The target was rRNA small subunit methyltransferase H from Gammaproteobacteria.

Target sequence: MMENYKHTTVLLDEAVNGLNIRPDGIYIDGTFGRGGHSRLILSRLGAEGRLLAIDRDPQAIAVAQTIDDPRFSIVHGPFSQLAEYVGERNLTGKIDGILLESRRLFPAA

Starting nanobody, numbered sequentially rather than by an antibody scheme: QLQLVESGGGLVQAGGSMRLSCAASRNVFTNRMGWHRQAPGKQRELVAKIYGDKTYYADSVKGRFTISRDNTKNTVYLQMNSLKVEDTAVYYCAAPLWGDSWDYWGQGTQVTVSS

A model of the two together, with the target as the first chain:
Amino acid sequence: MMENYKHTTVLLDEAVNGLNIRPDGIYIDGTFGRGGHSRLILSRLGAEGRLLAIDRDPQAIAVAQTIDDPRFSIVHGPFSQLAEYVGERNLTGKIDGILLESRRLFPAA
Amino acid sequence: QLQLVESGGGLVQAGGSMRLSCAASRNVFTNRMGWHRQAPGKQRELVAKIYGDKTYYADSVKGRFTISRDNTKNTVYLQMNSLKVEDTAVYYCAAPLWGDSWDYWGQGTQVTVSS
Repeated sequence: MMENYKHTTVLLDEAVNGLNIRPDGIYIDGTFGRGGHSRLILSRLGAEGRLLAIDRDPQAIAVAQTIDDPRFSIVHGPFSQLAEYVGERNLTGKIDGILLESRRLFPAA
Repeated sequence: QLQLVESGGGLVQAGGSMRLSCAASRNVFTNRMGWHRQAPGKQRELVAKIYGDKTYYADSVKGRFTISRDNTKNTVYLQMNSLKVEDTAVYYCAAPLWGDSWDYWGQGTQVTVSS
């Protein structure tokens, strides 16, 4: 198992750094998971920034419900319908970055 | 499109209890959901909301109404106890796209409290 606190933190920072978050930007987290990337993105957004997260897993949606932040929105559904979710929010053409990170934790060898 | 469908309304005597349900075609209640009501001749008012692990209740229903959710059923509930004639209204569930914008609404369910 390659899971440890320091290793996990570095991977999250590297993925989010690649988005070059602007405080007033609008971002997509393509797979919410347990919210690590989403929470880090939110920590770098200002009052006008927005984050839309997506997940198919009901358990991920349950975790997302614990985020009490008006800049954050979560959709329970497939990523393949992203254009619909974005259009519903009048965000077509306004997305500043999309995180497509799908990180699998390998079992200990 | 997201759809919200209320159920559980009906006729109940004062002092009674009733539970309303709001089923969503998707789980959009991840941050916030609100129950609103509109009594005859009055403006629609927020009754209860759930956001994160917190709740809000209007003063007129505090202590009598409880909002809750069940993620396995994509459903939010409003438990109404100690009902009063003044609670008679059409009850709507609503969900925001962002913050408290209340962008999506159900069709409403009638609650009638008789004396």

All structures and effects described here were predicted rather than measured, and real binding may differ.

The first design combined T30D in the binder's CDR1 with S101E in CDR3. T30 had rested against target I61 and I74, while S101 had no lasting partner. The mutations left the nanobody a stronger predicted binder, and it became the incumbent. D30 lay against target I74 and H76, hydrogen-bonding to the H76 backbone and, through its own backbone, to Q65. E101 formed a salt bridge with target R50, and binder N31 gained hydrogen bonds to target S73 and I74. Either new carboxylate could have helped.

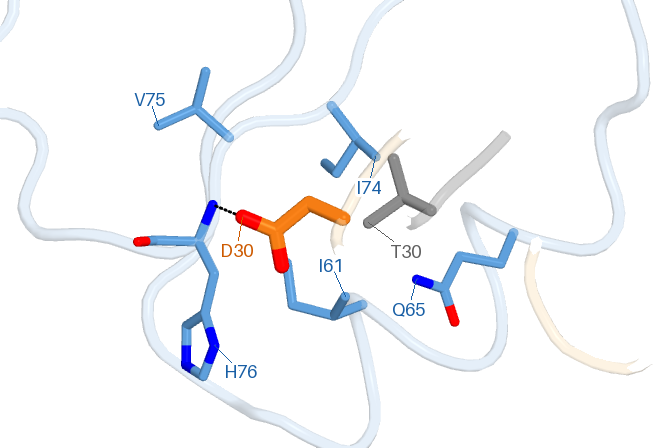
T30D, with the old side chain in gray, the new one in orange, and target residues including I61, Q65, I74 and H76 in blue. Only one of the repeated predictions is pictured each time, with dashes for its possible hydrogen bonds; only those that persist from model to model count as bonds in the text.

D30N and R32A neutralized two CDR1 charges, the aspartate beside target H76 and an arginine paired with target D68. The binder with both was predicted to underperform the incumbent by a wide margin. It could not be placed reliably on the target, and neither mutation could be singled out.

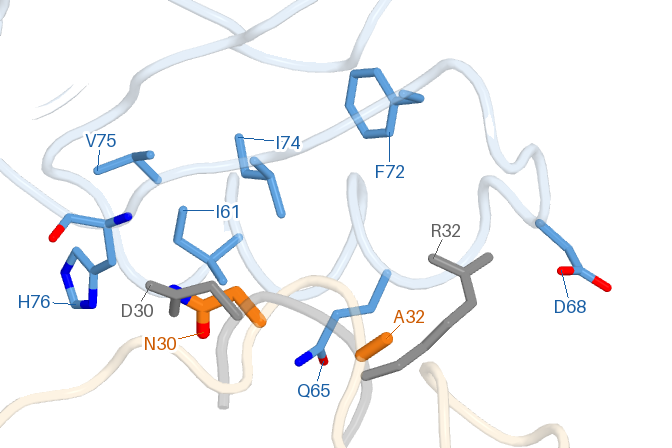
D30N and R32A near target Q65, D68, I74 and H76.

N31Y and R32H replaced the asparagine bonded to target strand residues S73 and I74, along with the arginine facing D68. Computed binding came out far weaker than for the incumbent, with no dependable pose. Tyrosine may have been too bulky beside the strand, though this pair did not isolate its effect.

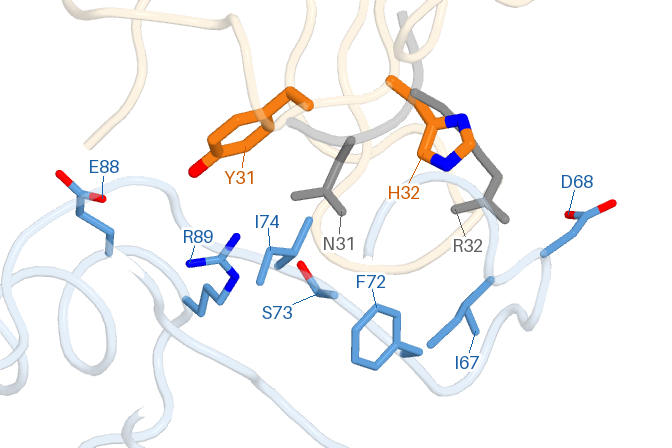
N31Y and R32H near target D68, S73 and I74.

D30L put leucine in place of the aspartate that touched target Q65, I74 and H76. The thing to know about this mutation is that it weakened the predicted interaction. No trustworthy complex emerged, but leucine is similar in size and its side chain cannot hydrogen-bond, which suggested a preference for polarity here.

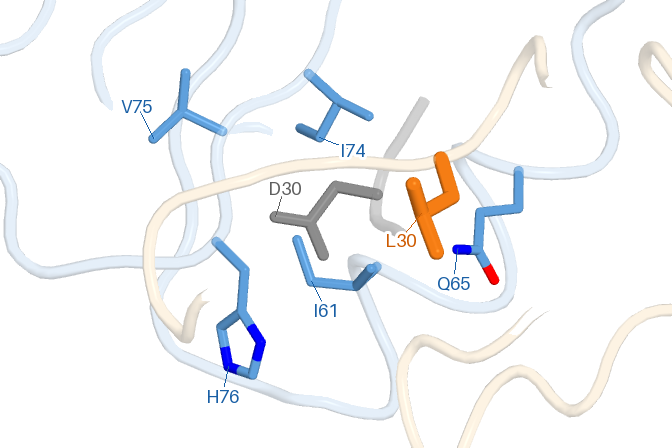
D30L near target I61, Q65, I74 and H76.

R26S and F29I, both in CDR1, replaced an arginine salt-bridged to target E88 and a phenylalanine that grazed Q65. As I read it, the pair was a gain for predicted binding, and it became the incumbent. S26 only brushed target E88, and I29 found no regular partner. Binder L2, N31 and W98 gained packing against target E88, I74 and I26, respectively, while binder D30 let go of H76. The benefit may have come from this resettling, since the new side chains explained little.

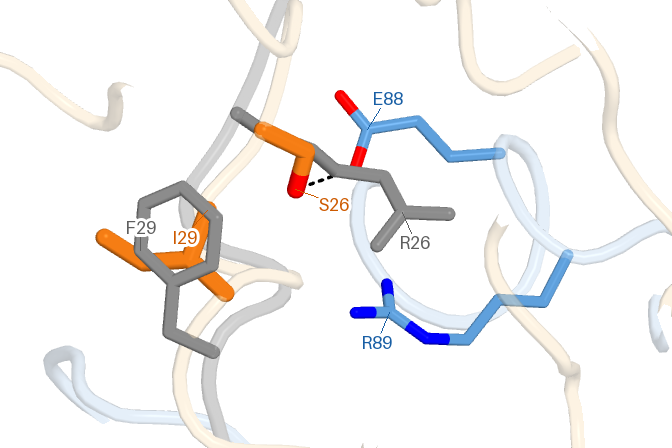
R26S and F29I near target E88 and R89, with the old binder laid onto the new pose.

Two changes were then made to the binder: R32K, at the salt bridge to target D68, and Y51F in CDR2. Y51 had leaned on target Q65 and hydrogen-bonded to the backbones of A64 and I67. The predicted outcome was a steep decline. K32 kept the salt bridge, and F51 lay against target Q65, I67 and D68 without the hydrogen bonds. The missing hydroxyl was a plausible cause, although lysine may have contributed and binder E101 also lost its bridge to R50.

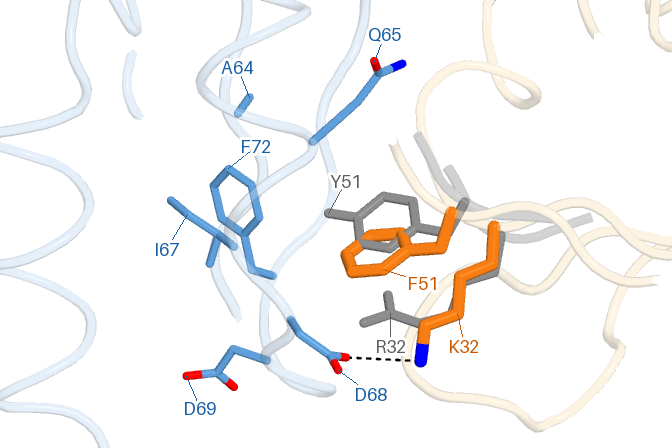
Y51F and R32K near target A64, Q65, I67 and D68.

S26E and D30E replaced the serine skimming target E88 and the aspartate that now touched I61 and Q65. They left the nanobody a much weaker predicted binder, without a credible pose. Repulsion from target E88 or excess length at binder position 30 could have been responsible.

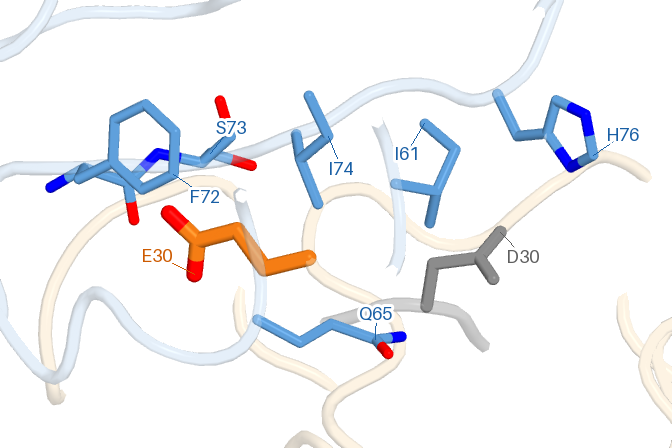
D30E near target I61, Q65 and I74, with the variant laid onto the earlier design's pose.

V28I and N31Y enlarged a CDR1 valine that scarcely reached target R89 and the asparagine held against S73 and I74. This binder underperformed the incumbent in the prediction. Neither new side chain kept a partner, and the loop's contacts shifted, with binder D30 leaving target I61 and Q65 for V75. Losing the asparagine's hydrogen bonds probably loosened the fit along the strand.

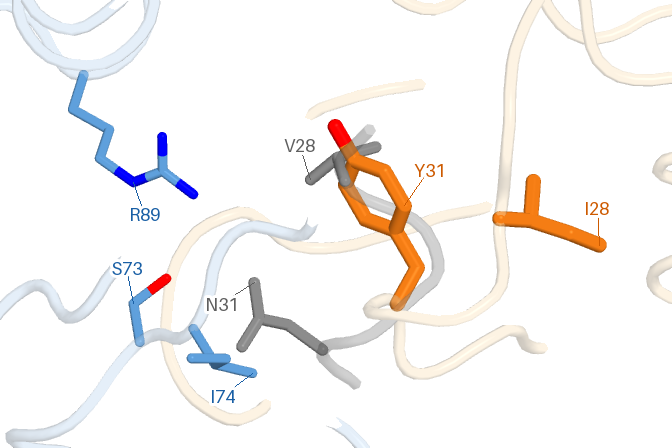
N31Y and V28I near target S73, I74 and R89.

Y51A removed both the ring that lay on target Q65 and the hydroxyl near the A64 and I67 backbones. Modelled binding came out far weaker than for the incumbent, and the binder's placement was uncertain. As a lone mutation, it showed that the tyrosine mattered, presumably as an anchor where the target helix gives way to a loop.

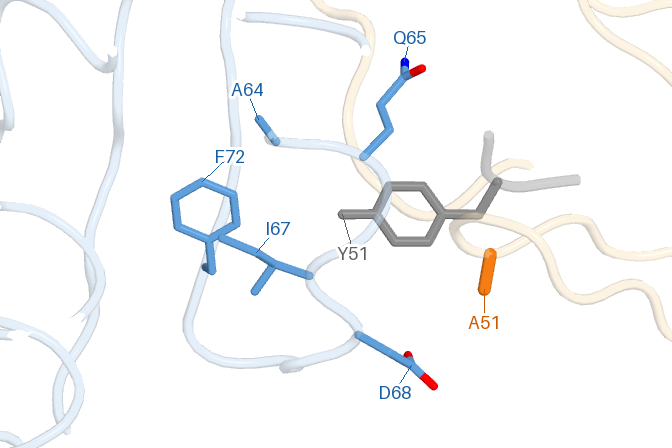
Y51A near target A64, Q65, I67 and D68.

S26T and Y51L altered the light contact with target E88 and the tyrosine at A64, Q65 and I67. The point about this pair is that it greatly weakened the expected interaction. There was no reliable structure to inspect, but leucine, which lacks both ring and hydroxyl, was likely a poor substitute.

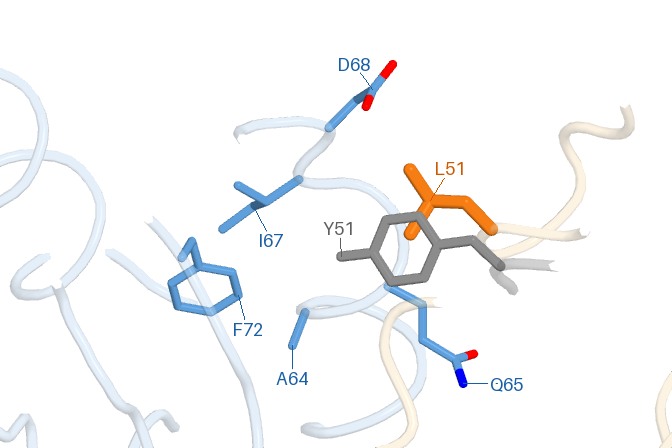
Y51L near target A64, Q65, I67 and D68.

N31S and L97K changed two residues bonded to target S73. L97, in CDR3, made that bond through its backbone and also rested on target R89. To my eye, this was a large loss for predicted binding. No convincing complex formed. Serine may have fallen short of the strand, or lysine may have been repelled by R89.

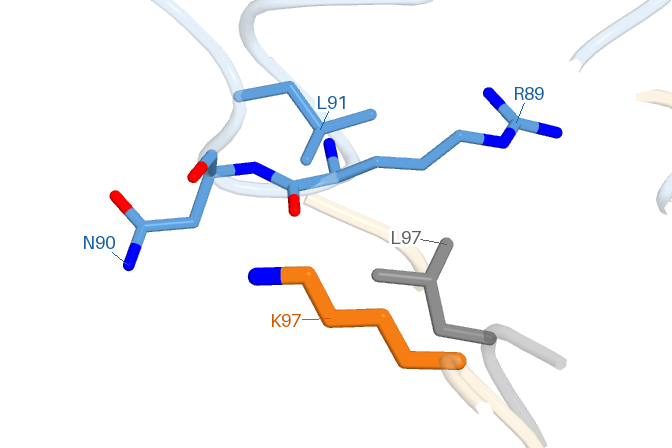
L97K near target R89, N90 and L91, with the variant laid onto the earlier design's pose.

The next changes were V28I, at the faint contact with target R89, and D53E, at a CDR2 position with no consistent partner. The outcome for computed binding was an improvement, and both were carried forward. I28 still only grazed R89, and E53 stayed unengaged. Binder N27 gained a hydrogen bond to R89, while binder W98 traded packing on target I26 and bonds to the L51 and R71 backbones for packing on L51 and L52. These mixed changes did not clearly explain the gain.

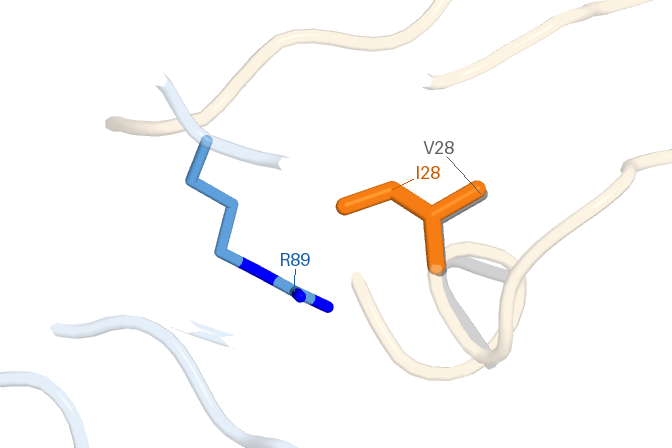
V28I beside target R89.

G99K added a side chain to a CDR3 glycine whose backbone bonded to that of target P70. It left the nanobody a weaker predicted binder than the incumbent. K99 kept that bond, packed against P70 and formed a salt bridge with target D68, but binder W98 lost touch with L52. Glycine's flexibility may have helped seat the tryptophan, a benefit the extra contacts did not replace.

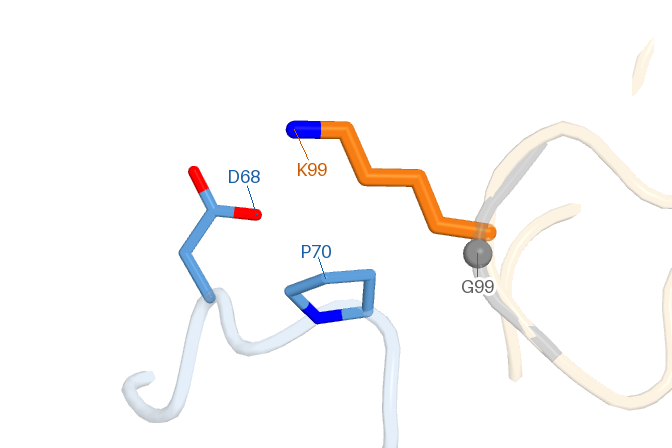
G99K near target D68 and P70.

I28H and N31R replaced the isoleucine just within reach of target R89 and the asparagine at S73 and I74. The resulting binder was predicted to fall far short of the incumbent. H28 packed against target V75 and Y85, but R31 sat near the likewise positive R89, and binder L97 lost its bond to S73. Charge repulsion and a disturbed strand contact were likely reasons.

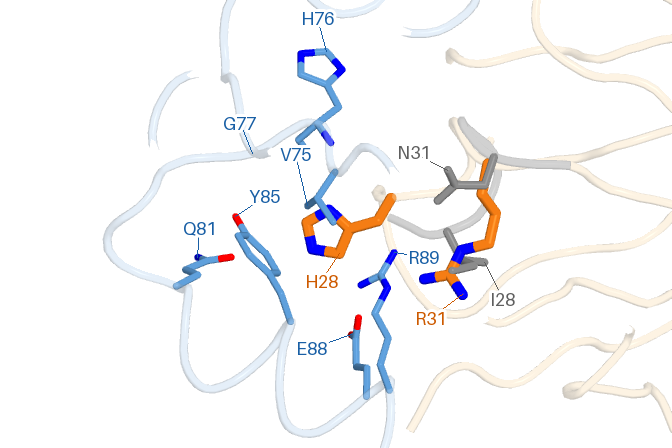
N31R and I28H near target V75, Y85 and R89.

Y51I and W98M exchanged two aromatic residues. Y51 had held target A64, Q65 and I67, while W98 in CDR3 had nestled among target R50 to L52, R71 to S73, and L91. Predicted binding came out far weaker than for the incumbent, with no well-defined pose. Methionine probably could not cover the same surface as tryptophan, but losing Y51 might have sufficed.

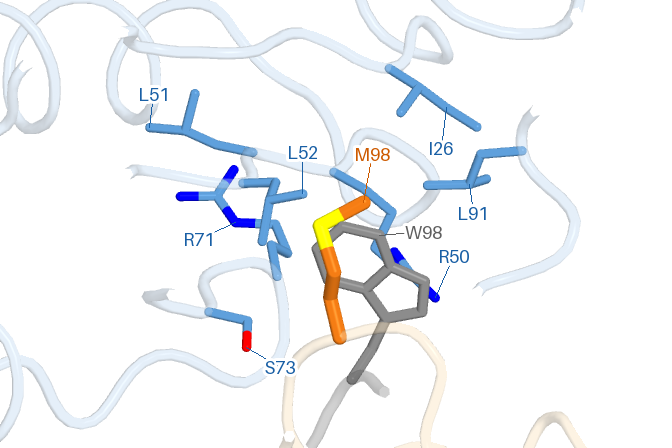
W98M among target R50, L51, L52, R71, S73 and L91.

R32H, now alone, replaced the arginine salt-bridged to target D68. What mattered about this mutation was that it strengthened the modelled interaction, making this design the incumbent. H32 hydrogen-bonded to D68, binder Y51 gained packing on that same residue, and binder G99 made a backbone bond to target F72. The shorter side chain may have allowed a closer fit. In hindsight, N31Y looked the likelier problem when the two were paired.

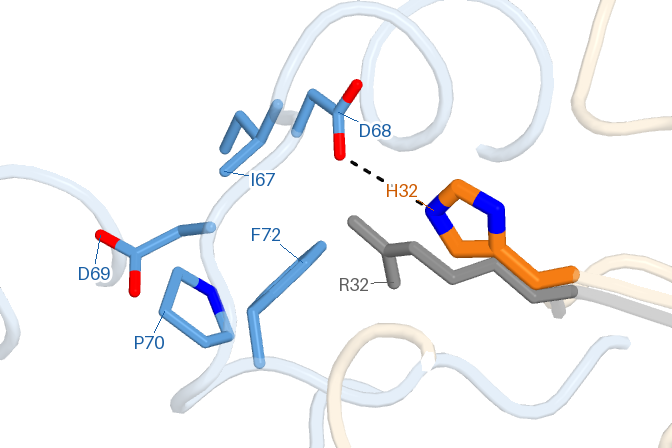
R32H near target D68, P70 and F72.

That design was the best overall and was predicted to bind far better than the start. It carried R26S, V28I, F29I, T30D, R32H, D53E and S101E.

Final sequence: QLQLVESGGGLVQAGGSMRLSCAASSNIIDNHMGWHRQAPGKQRELVAKIYGEKTYYADSVKGRFTISRDNTKNTVYLQMNSLKVEDTAVYYCAAPLWGDEWDYWGQGTQVTVSS

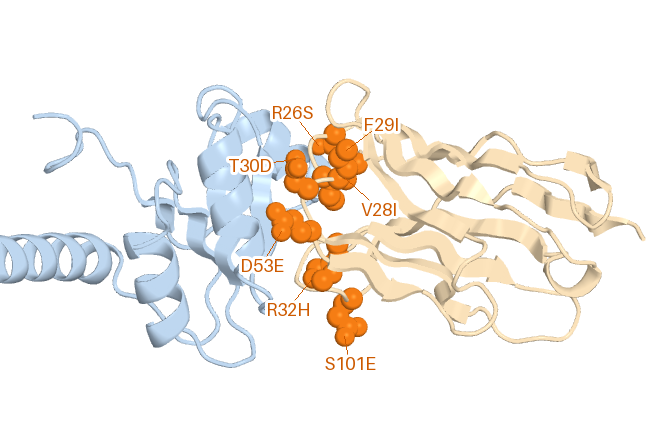
The final complex, with the target in pale blue, the binder in pale orange and the side chains that differ from the start as orange spheres.

For this target, the predictions favored compact polar residues in the binder's CDR1: aspartate at 30 beside target I61 and Q65, asparagine at 31 to bond with the I74 backbone, and histidine over arginine at 32 to engage D68. In CDR2 they favored tyrosine at 51, offering a ring for packing and a hydroxyl for the target's I67 backbone. In CDR3, the preferred designs kept leucine at 97 against target R89, tryptophan at 98 across the patch around L51 and F72, and glycine at 99, although positions 97 and 98, like 31, were never changed alone.

The predictions argued most directly against leucine at binder position 30, alanine at 51 and lysine at 99. Paired mutations also cautioned against other replacements for Y51, bulky residues at 31 and positive charge near target R89. Overall, they appeared to favor a close fit and hydrogen bonds to the target's backbone over simply adding salt bridges.